The target is an Asp23/Gls24 family envelope stress response protein from Erysipelotrichaceae, or possibly one domain of it. Its binding site lies mainly on helices, bordered by strand and loop residues. The binder is a 114-residue nanobody, numbered sequentially along its chain.

Target sequence: MAQDYVVLNEKNENGLIAINKTVFKSIAEISIDDIENAIRVPQARFTKPLTVKVDDNQLHITADIKVKYGANVAATCELVQNKIYENIVFMTGFKPADVTVNVIDFEI

Starting nanobody: QVQLVESGGGLVQAGGSLRLSCAASGSSISRYYVGWYRQAPGKQRELVAAIVGDEPYHYADSVKGRFTLSRDNAKNTVYLQMNSLKPEDTAVYYCNVYYRGNYWGQGTQVTVSS

Structure prediction before any mutation:
Amino acid sequence: MAQDYVVLNEKNENGLIAINKTVFKSIAEISIDDIENAIRVPQARFTKPLTVKVDDNQLHITADIKVKYGANVAATCELVQNKIYENIVFMTGFKPADVTVNVIDFEI
Amino acid sequence: QVQLVESGGGLVQAGGSLRLSCAASGSSISRYYVGWYRQAPGKQRELVAAIVGDEPYHYADSVKGRFTLSRDNAKNTVYLQMNSLKPEDTAVYYCNVYYRGNYWGQGTQVTVSS
């Protein structure tokens, strides 16, 4: 079931704690900005470089990035993937189901 | 590099209000993670409120409805408005900013007398 939020806790006497998926988009953006050879792609009319989907309370993140020409592509993607995962866990306590990083172009 | 200055703490009677400020310098912290934490004597540090982007997304159950987190990007500052203060809110309050790493302020003491 598609959702606009993740639930952090099982319902209890105090209710539910939920985090809107826009929060995860923000965390992913600042995470990409932390990786030297990765360049965040601006969102445009027909370009959605950062997709956050929640289905059955599973968080799926897809990030399309540019990589500096000459950089190690695989290493850069792994750093981005790890940073997004680590920051989401640190800032929200929620573990993403997956983080996918795609290289869509190179920056000269 | 980010330097943080917390302010606004002090002594207040129960039922009163304080506004804490976390002012950043060195780099703009707009859209970045800011968490307010507190630590009472003999207790572990706990997260009180958190914001990333333009909207707060977390408040501790003990402060919901009483505390409001906001940011003023023009002043590079995040505020914690604390209303209806209780003696159990007494603690050192710390600002934590994520900006290419974690930065912590030195803390500001809040003391609520009964």
């Amino acid at each position: 079931m598609a959702q606009d939020y993740v639930v952090l806790n099982e319902k209890n006497e105090n209710g539910l704690i939920a985090i809107n998926k826009t929060v995860f988009k923000s965390i992913a953006e600042i995470s990409i900005d932390d990786i030297e050879n990765a360049i965040r792609v601006p969102q445009a009319r027909f370009t959605k470089p950062l997709t956050v989907k929640v289905d059955d309370n599973q968080l799926h993140i897809t990030a399309d990035i540019k990589v500096k020409y000459g950089a190690n592509v695989a290493a850069t993607c792994e750093l981005v993937q790890n940073k997004i995962y680590e920051n989401i866990v640190f800032m929200t306590g929620f573990k993403p189901a997956d983080v996918t990083v795609n290289v869509i172009d190179f920056e000269i | 590099q980010v330097q943080l200055v917390e302010s606004g703490g002090g002594l207040v009677q129960a039922g009163g209000s304080l506004r804490l400020s976390c002012a950043a310098s060195g780099s703009s912290i707009s859209r970045y993670y800011v968490g307010w934490y507190r630590q009472a004597p003999g207790k572990q540090r706990e997260l009180v409120a958190a914001i990333v982007g333009d909207e707060p997304y977390h408040y501790a159950d003990s402060v919901k409805g009483r505390f409001t987190l906001s940011r003023d990007n023009a002043k590079n500052t995040v505020y914690l408005q604390m209303n209806s203060l209780k003696p159990e809110d007494t603690a050192v309050y710390y600002c934590n900013v994520y900006y290419r790493g974690n930065y912590w302020g030195q803390g500001t003491q809040v003391t609520v007398s009964s």

All structures and outcomes here are computed predictions, and none has been measured. Each step changes the reference, meaning the best design so far, which is initially the starting nanobody.

## Step 1: Position 32

Is Tyr32Leu predicted to match or beat the reference? No, it falls far short. Tyr32 in CDR1 rests against target Ile30, while the leucine variant has no reliable binding pose. Hydrophobic character alone seems insufficient here.

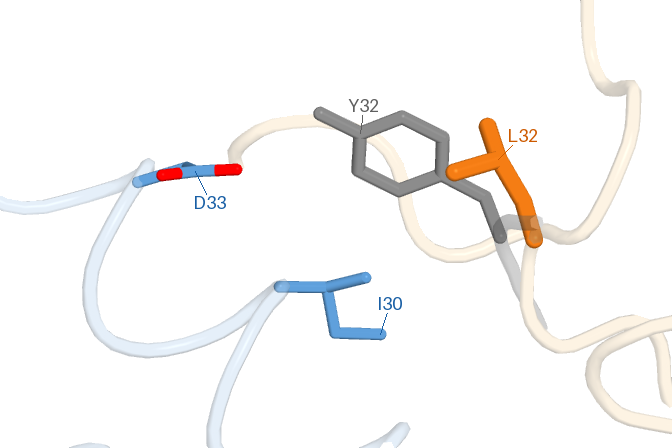
Tyr32Leu near target Ile30 and Asp33, with the old side chain gray, the new one orange and target residues blue. Each close-up shows one of several predicted models, with close polar atoms joined by dashes; some don't hold up in repeat predictions, and the text doesn't count them.

## Step 2: Positions 31 and 102

Could Arg31Ser + Asn102Phe weaken the interaction? Unlikely; the pair is predicted to strengthen it and becomes the reference. Arg31 in CDR1 forms a salt bridge with target Asp33 but sits near the like-charged target Arg40, whereas serine only grazes target Ile30. In CDR3, Asn102 brushes target Phe90, while phenylalanine packs against both Phe90 and Met91. Less repulsion, more hydrophobic contact or both could be responsible.

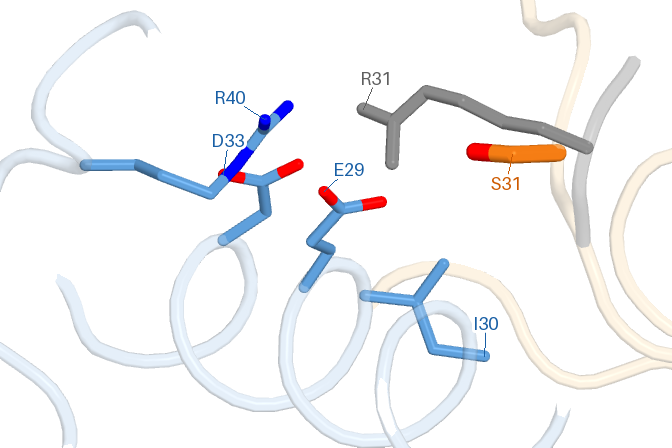
Arg31Ser near target Glu29, Ile30, Asp33 and Arg40.

## Step 3: Positions 98 and 100

With Tyr98Phe + Arg100Gly, does the binder become less sticky? Yes, much less in the model, which finds no dependable pose. In CDR3, Tyr98 lies against target Ile30, Asp34, Asn87 and Met91, hydrogen bonding to Asp34 and Asn87, and Arg100 also touches Asp34. The loss of either the hydroxyl or the arginine side chain could matter.

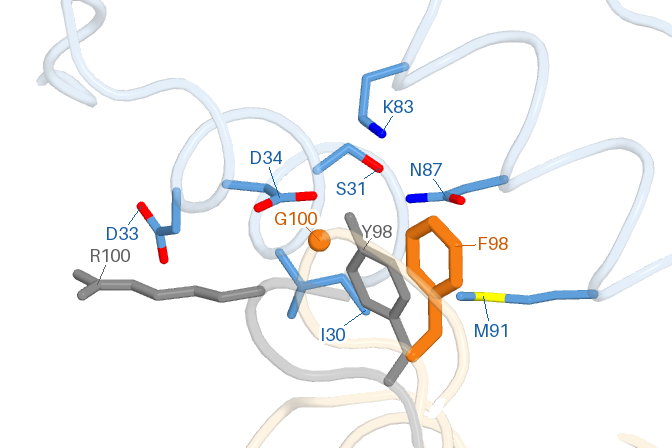
Tyr98Phe + Arg100Gly, laid onto the earlier pose, near target Ile30, Asp34, Asn87 and Met91.

## Step 4: Positions 57 and 96

Does Tyr57Gln + Asn96Tyr damage the interface? Yes, predicted binding suffers badly, and the pose becomes uncertain. Tyr57 in CDR2 covers target Ile19, Val23 and Met91 and hydrogen bonds to the Met91 backbone. Asn96 in CDR3 only skims target Phe90. Glutamine may cover the greasy patch poorly, or the new tyrosine may crowd its surroundings.

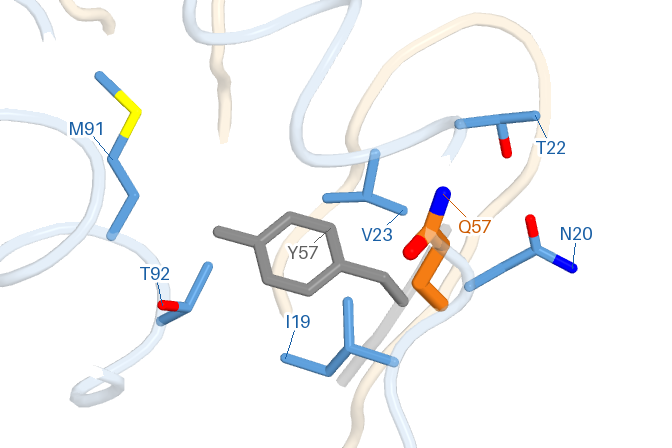
Tyr57Gln, laid onto the earlier pose, near target Ile19, Val23 and Met91.

## Step 5: Positions 57 and 100

Does Tyr57Phe + Arg100Glu keep up with the reference? No, it is predicted to be far worse, with no settled pose. Phenylalanine lacks the hydroxyl that presumably bonds to the target's Met91 backbone, and glutamate puts negative charge where arginine meets target Asp34. Either could be costly.

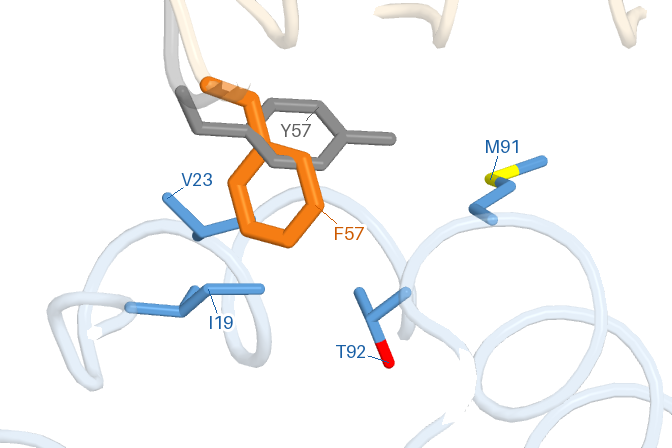
Tyr57Phe, laid onto the earlier pose, near target Ile19, Val23 and Met91.

## Step 6: Positions 33 and 96

Could Tyr33Arg + Asn96His weaken the interaction? Yes, it is expected to weaken it greatly. Tyr33 in CDR1 leans on target Met91. The variant docks differently, with arginine against target Phe90, Met91 and Thr92 and hydrogen bonded to the Met91 backbone. Histidine presses on Phe90, which asparagine only brushes. These added contacts belong to another pose and do not explain the decline.

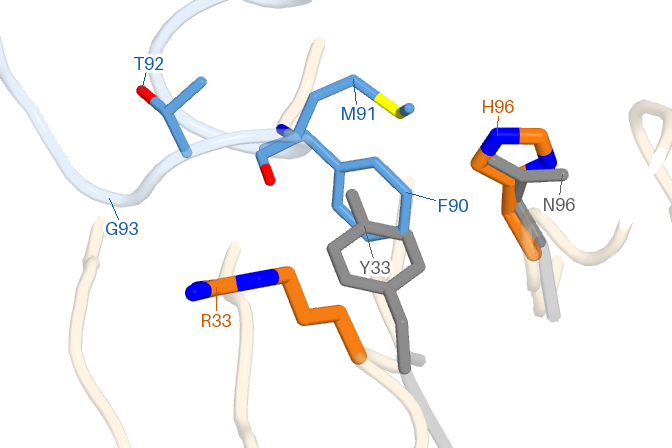
Tyr33Arg + Asn96His near target Phe90, Met91 and Thr92, with the old binder laid onto the new pose.

## Step 7: Position 57

Does Tyr57Ile make the binder less sticky? Yes, far less by prediction, and no convincing pose emerges. This lone change shows that the position matters in itself. Isoleucine suits the chemistry of target Ile19, Val23 and Met91, but probably misses tyrosine's reach, flat ring or hydrogen bond.

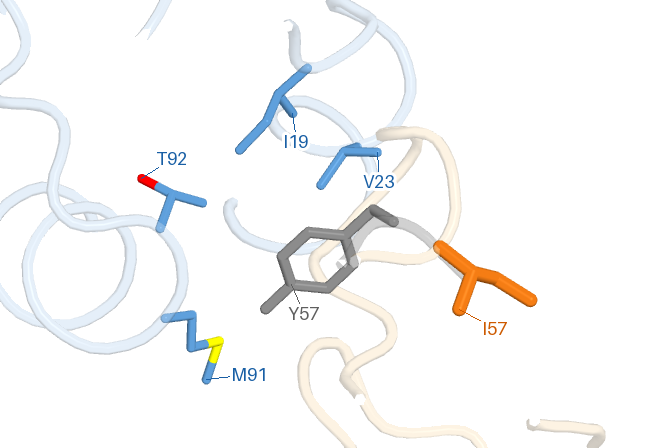
Tyr57Ile, laid onto the earlier pose, near target Ile19, Val23 and Met91.

## Step 8: Positions 57 and 96

Does Tyr57Phe + Asn96Pro harm the interface? Yes, modelled binding drops steeply and the placement is unreliable. The hydroxyl beside target Met91 is again removed, but proline may also distort the base of CDR3, so the hydroxyl's role remains unisolated.

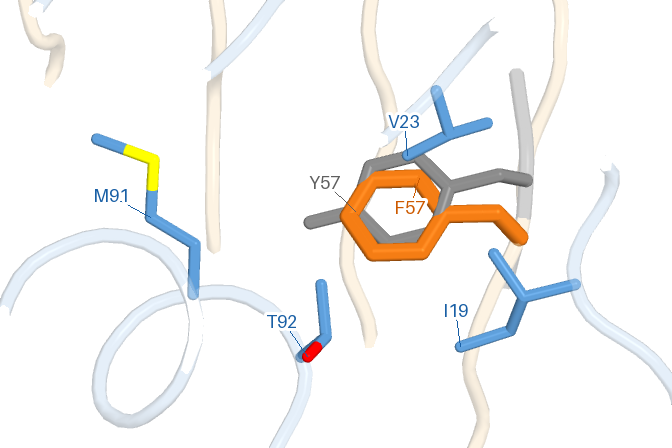
Tyr57Phe near target Ile19, Val23, Met91 and Thr92.

## Step 9: Positions 55 and 57

Does Glu55Ser + Tyr57Val reach the reference's standard? No, the prediction puts it far below, without a trustworthy pose. Glu55 in CDR2 hydrogen bonds to target Thr22 and lies against Val23, which the binder's Tyr57 also covers. Both replacements are shorter and may fail to reach this helix.

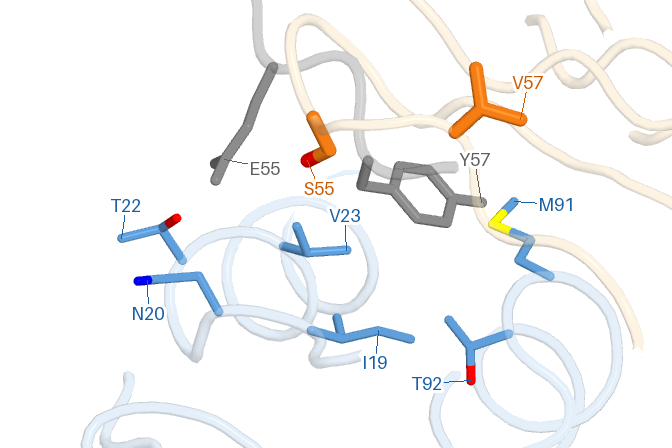
Glu55Ser + Tyr57Val near target Ile19, Thr22, Val23 and Met91.

## Step 10: Positions 33 and 57

Could Tyr33Arg + Tyr57Lys loosen the interaction? Yes, it is predicted to loosen it severely, leaving no clear pose. Both tyrosines contact target Met91, and flexible, charged side chains are plausibly poor substitutes around that nonpolar residue.

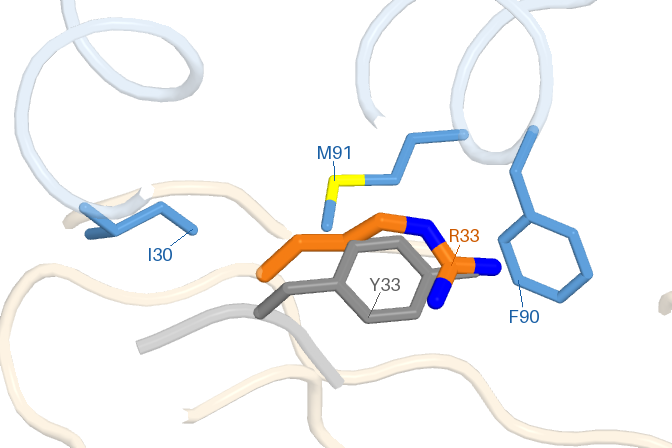
Tyr33Arg, laid onto the earlier pose, near target Ile30, Phe90 and Met91.

## Step 11: Position 33

With Tyr33Leu, does the binder lose stickiness? Yes, the computed loss is large, and the model cannot place the binder reliably. Leucine is hydrophobic, but it may lack the size or shape that lets tyrosine fit against target Met91.

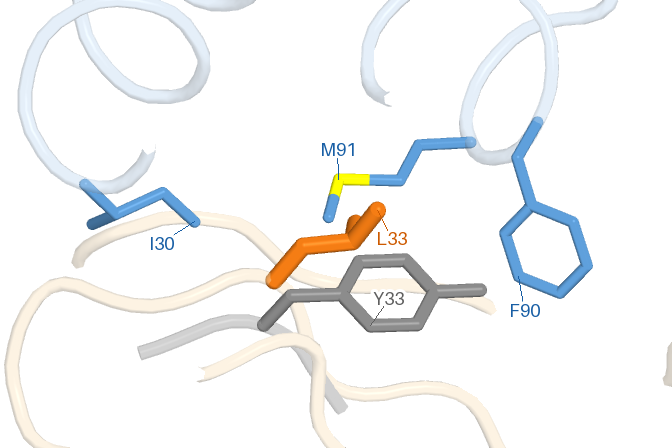
Tyr33Leu, laid onto the earlier pose, near target Ile30, Phe90 and Met91.

## Step 12: Position 58

Does His58Leu damage the interface? No, it is predicted to benefit binding and becomes the reference. His58 in CDR2 makes no lasting target contact, whereas leucine settles against target Ile19. It probably extends the hydrophobic contact that neighbouring Tyr57 already makes.

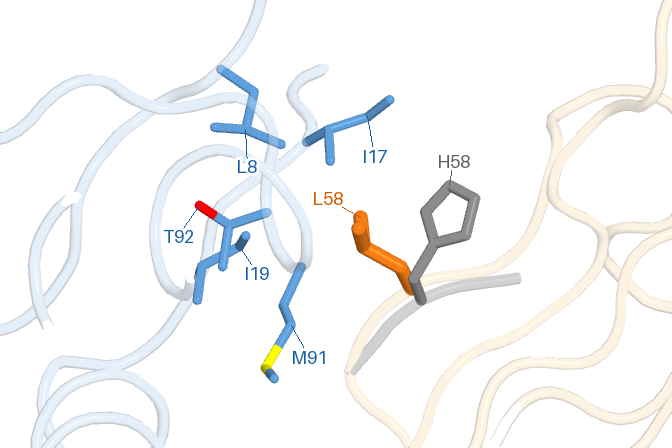
His58Leu near target Leu8, Ile17 and Ile19.

## Step 13: Position 96

Is Asn96Asp at least as good as the reference? Yes, it roughly matches it in the model, but is not carried forward. Both similarly sized side chains just graze target Phe90. The binder's Tyr32 gains a hydrogen bond to target Asp33, with no evident benefit.

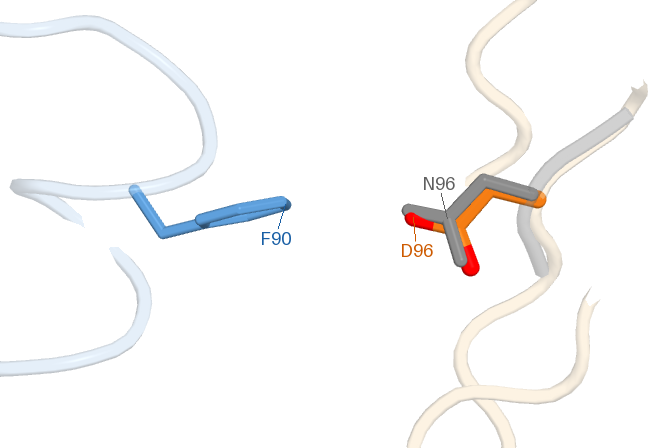
Asn96Asp beside target Phe90.

## Step 14: Position 33

Could Tyr33His weaken the interaction? Yes, the predicted weakening is large, and the pose is in doubt. Histidine offers target Met91 a smaller, more polar ring. Together with the leucine result, this suggests a need for tyrosine's broad aromatic face.

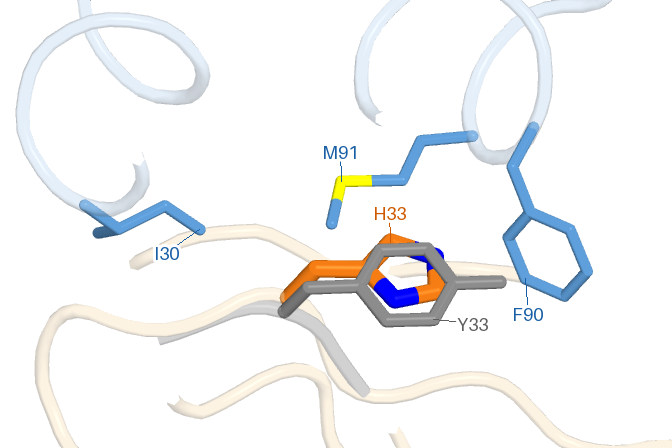
Tyr33His, laid onto the earlier pose, near target Ile30, Phe90 and Met91.

## Step 15: Position 98

Does Tyr98Trp leave the binder less sticky? Yes, it is expected to be much less sticky, with no credible pose. Tryptophan may be too bulky for the space between target Ile30 and Met91, and it lacks tyrosine's hydroxyl for bonding to target Asp34 and Asn87.

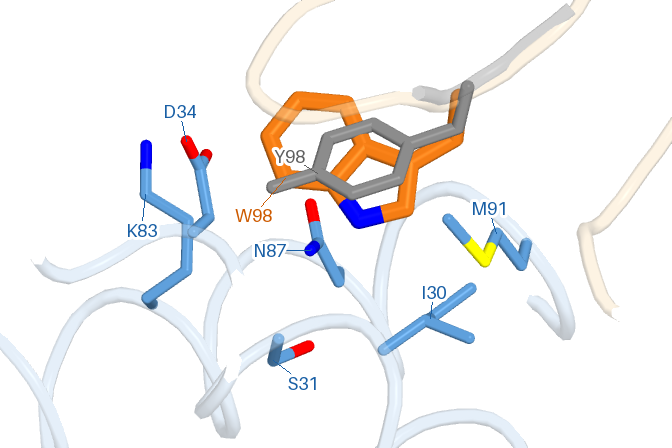
Tyr98Trp, laid onto the earlier pose, near target Ile30, Asp34, Asn87 and Met91.

## Step 16: Position 100

Does Arg100Phe hurt the interface? No, predicted binding holds about level, and the reference stays. Here Arg100 hydrogen bonds to the target's Asp33 backbone and touches Asp34, while phenylalanine rests against both. Positive charge seems dispensable, at least when a large side chain remains.

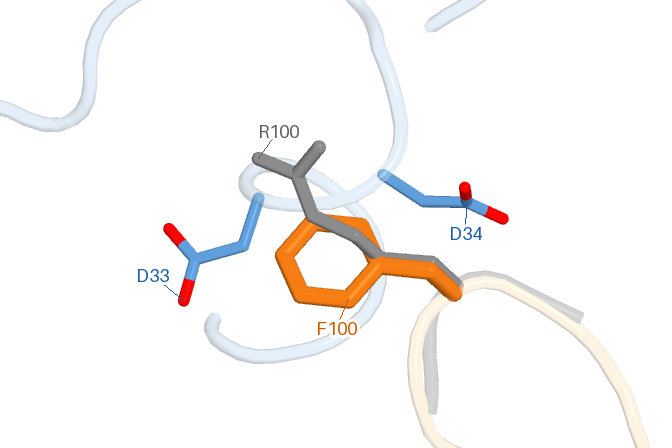
Arg100Phe beside target Asp33 and Asp34.

## Step 17: Positions 52 and 53

Does Val52Ile + Gly53Asn measure up to the reference? Yes, it is predicted to surpass it, and both changes are kept. In CDR2, Val52 contacts target Val23, Ser26 and Ile27, while isoleucine retains only the first two. Asparagine lightly touches Ser26, where glycine has no consistent contact. The binder's Tyr32 also leaves target Ile30, and its Leu58 leaves target Ile19. These contacts do not explain the gain, and neither change can be credited alone.

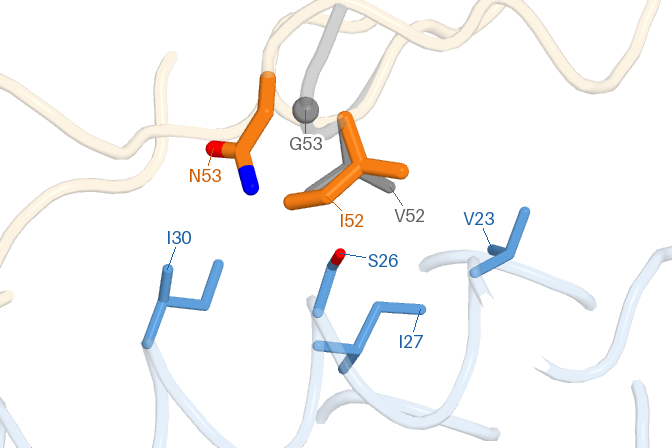
Val52Ile + Gly53Asn near target Val23, Ser26, Ile27 and Ile30.

## What this target wants

The best design carries Arg31Ser + Asn102Phe, His58Leu and Val52Ile + Gly53Asn. It is predicted to bind far better than the start, with a confidently modelled interface.

Final nanobody: QVQLVESGGGLVQAGGSLRLSCAASGSSISSYYVGWYRQAPGKQRELVAAIINDEPYLYADSVKGRFTLSRDNAKNTVYLQMNSLKPEDTAVYYCNVYYRGFYWGQGTQVTVSS

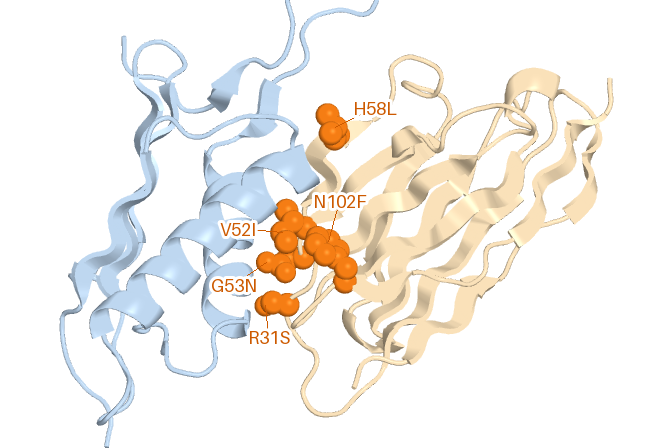
The whole final complex, with the target pale blue, the binder pale orange and side chains that differ from the start as orange spheres.

The predictions favor aromatic side chains around target Phe90 and Met91. The binder's Tyr33, Tyr57, Tyr98 and Phe102 all meet Met91, while Phe102 and framework Tyr37 meet Phe90. Tyr57 and Tyr98 appear to suit this site by combining ring packing with hydrogen bonds, the first to the target's Met91 backbone and the second to its Asp34 and Asn87.

Alongside this core, the favored design places a branched hydrophobic residue at binder position 52 against target Val23 and Ser26, and Glu55 within bonding reach of target Thr22. Leucine is preferred to histidine at 58, although its contact does not persist. Position 100 accepts arginine or phenylalanine, and 96 accepts asparagine or aspartate.

The predictions argue against leucine at 32 and against replacing the tyrosines at 33, 57 and 98, where every variant tried fares far worse. Glycine or glutamate at 100, serine at 55, and tyrosine, histidine or proline at 96 also warrant caution, though each appears only alongside the loss of one of those tyrosines.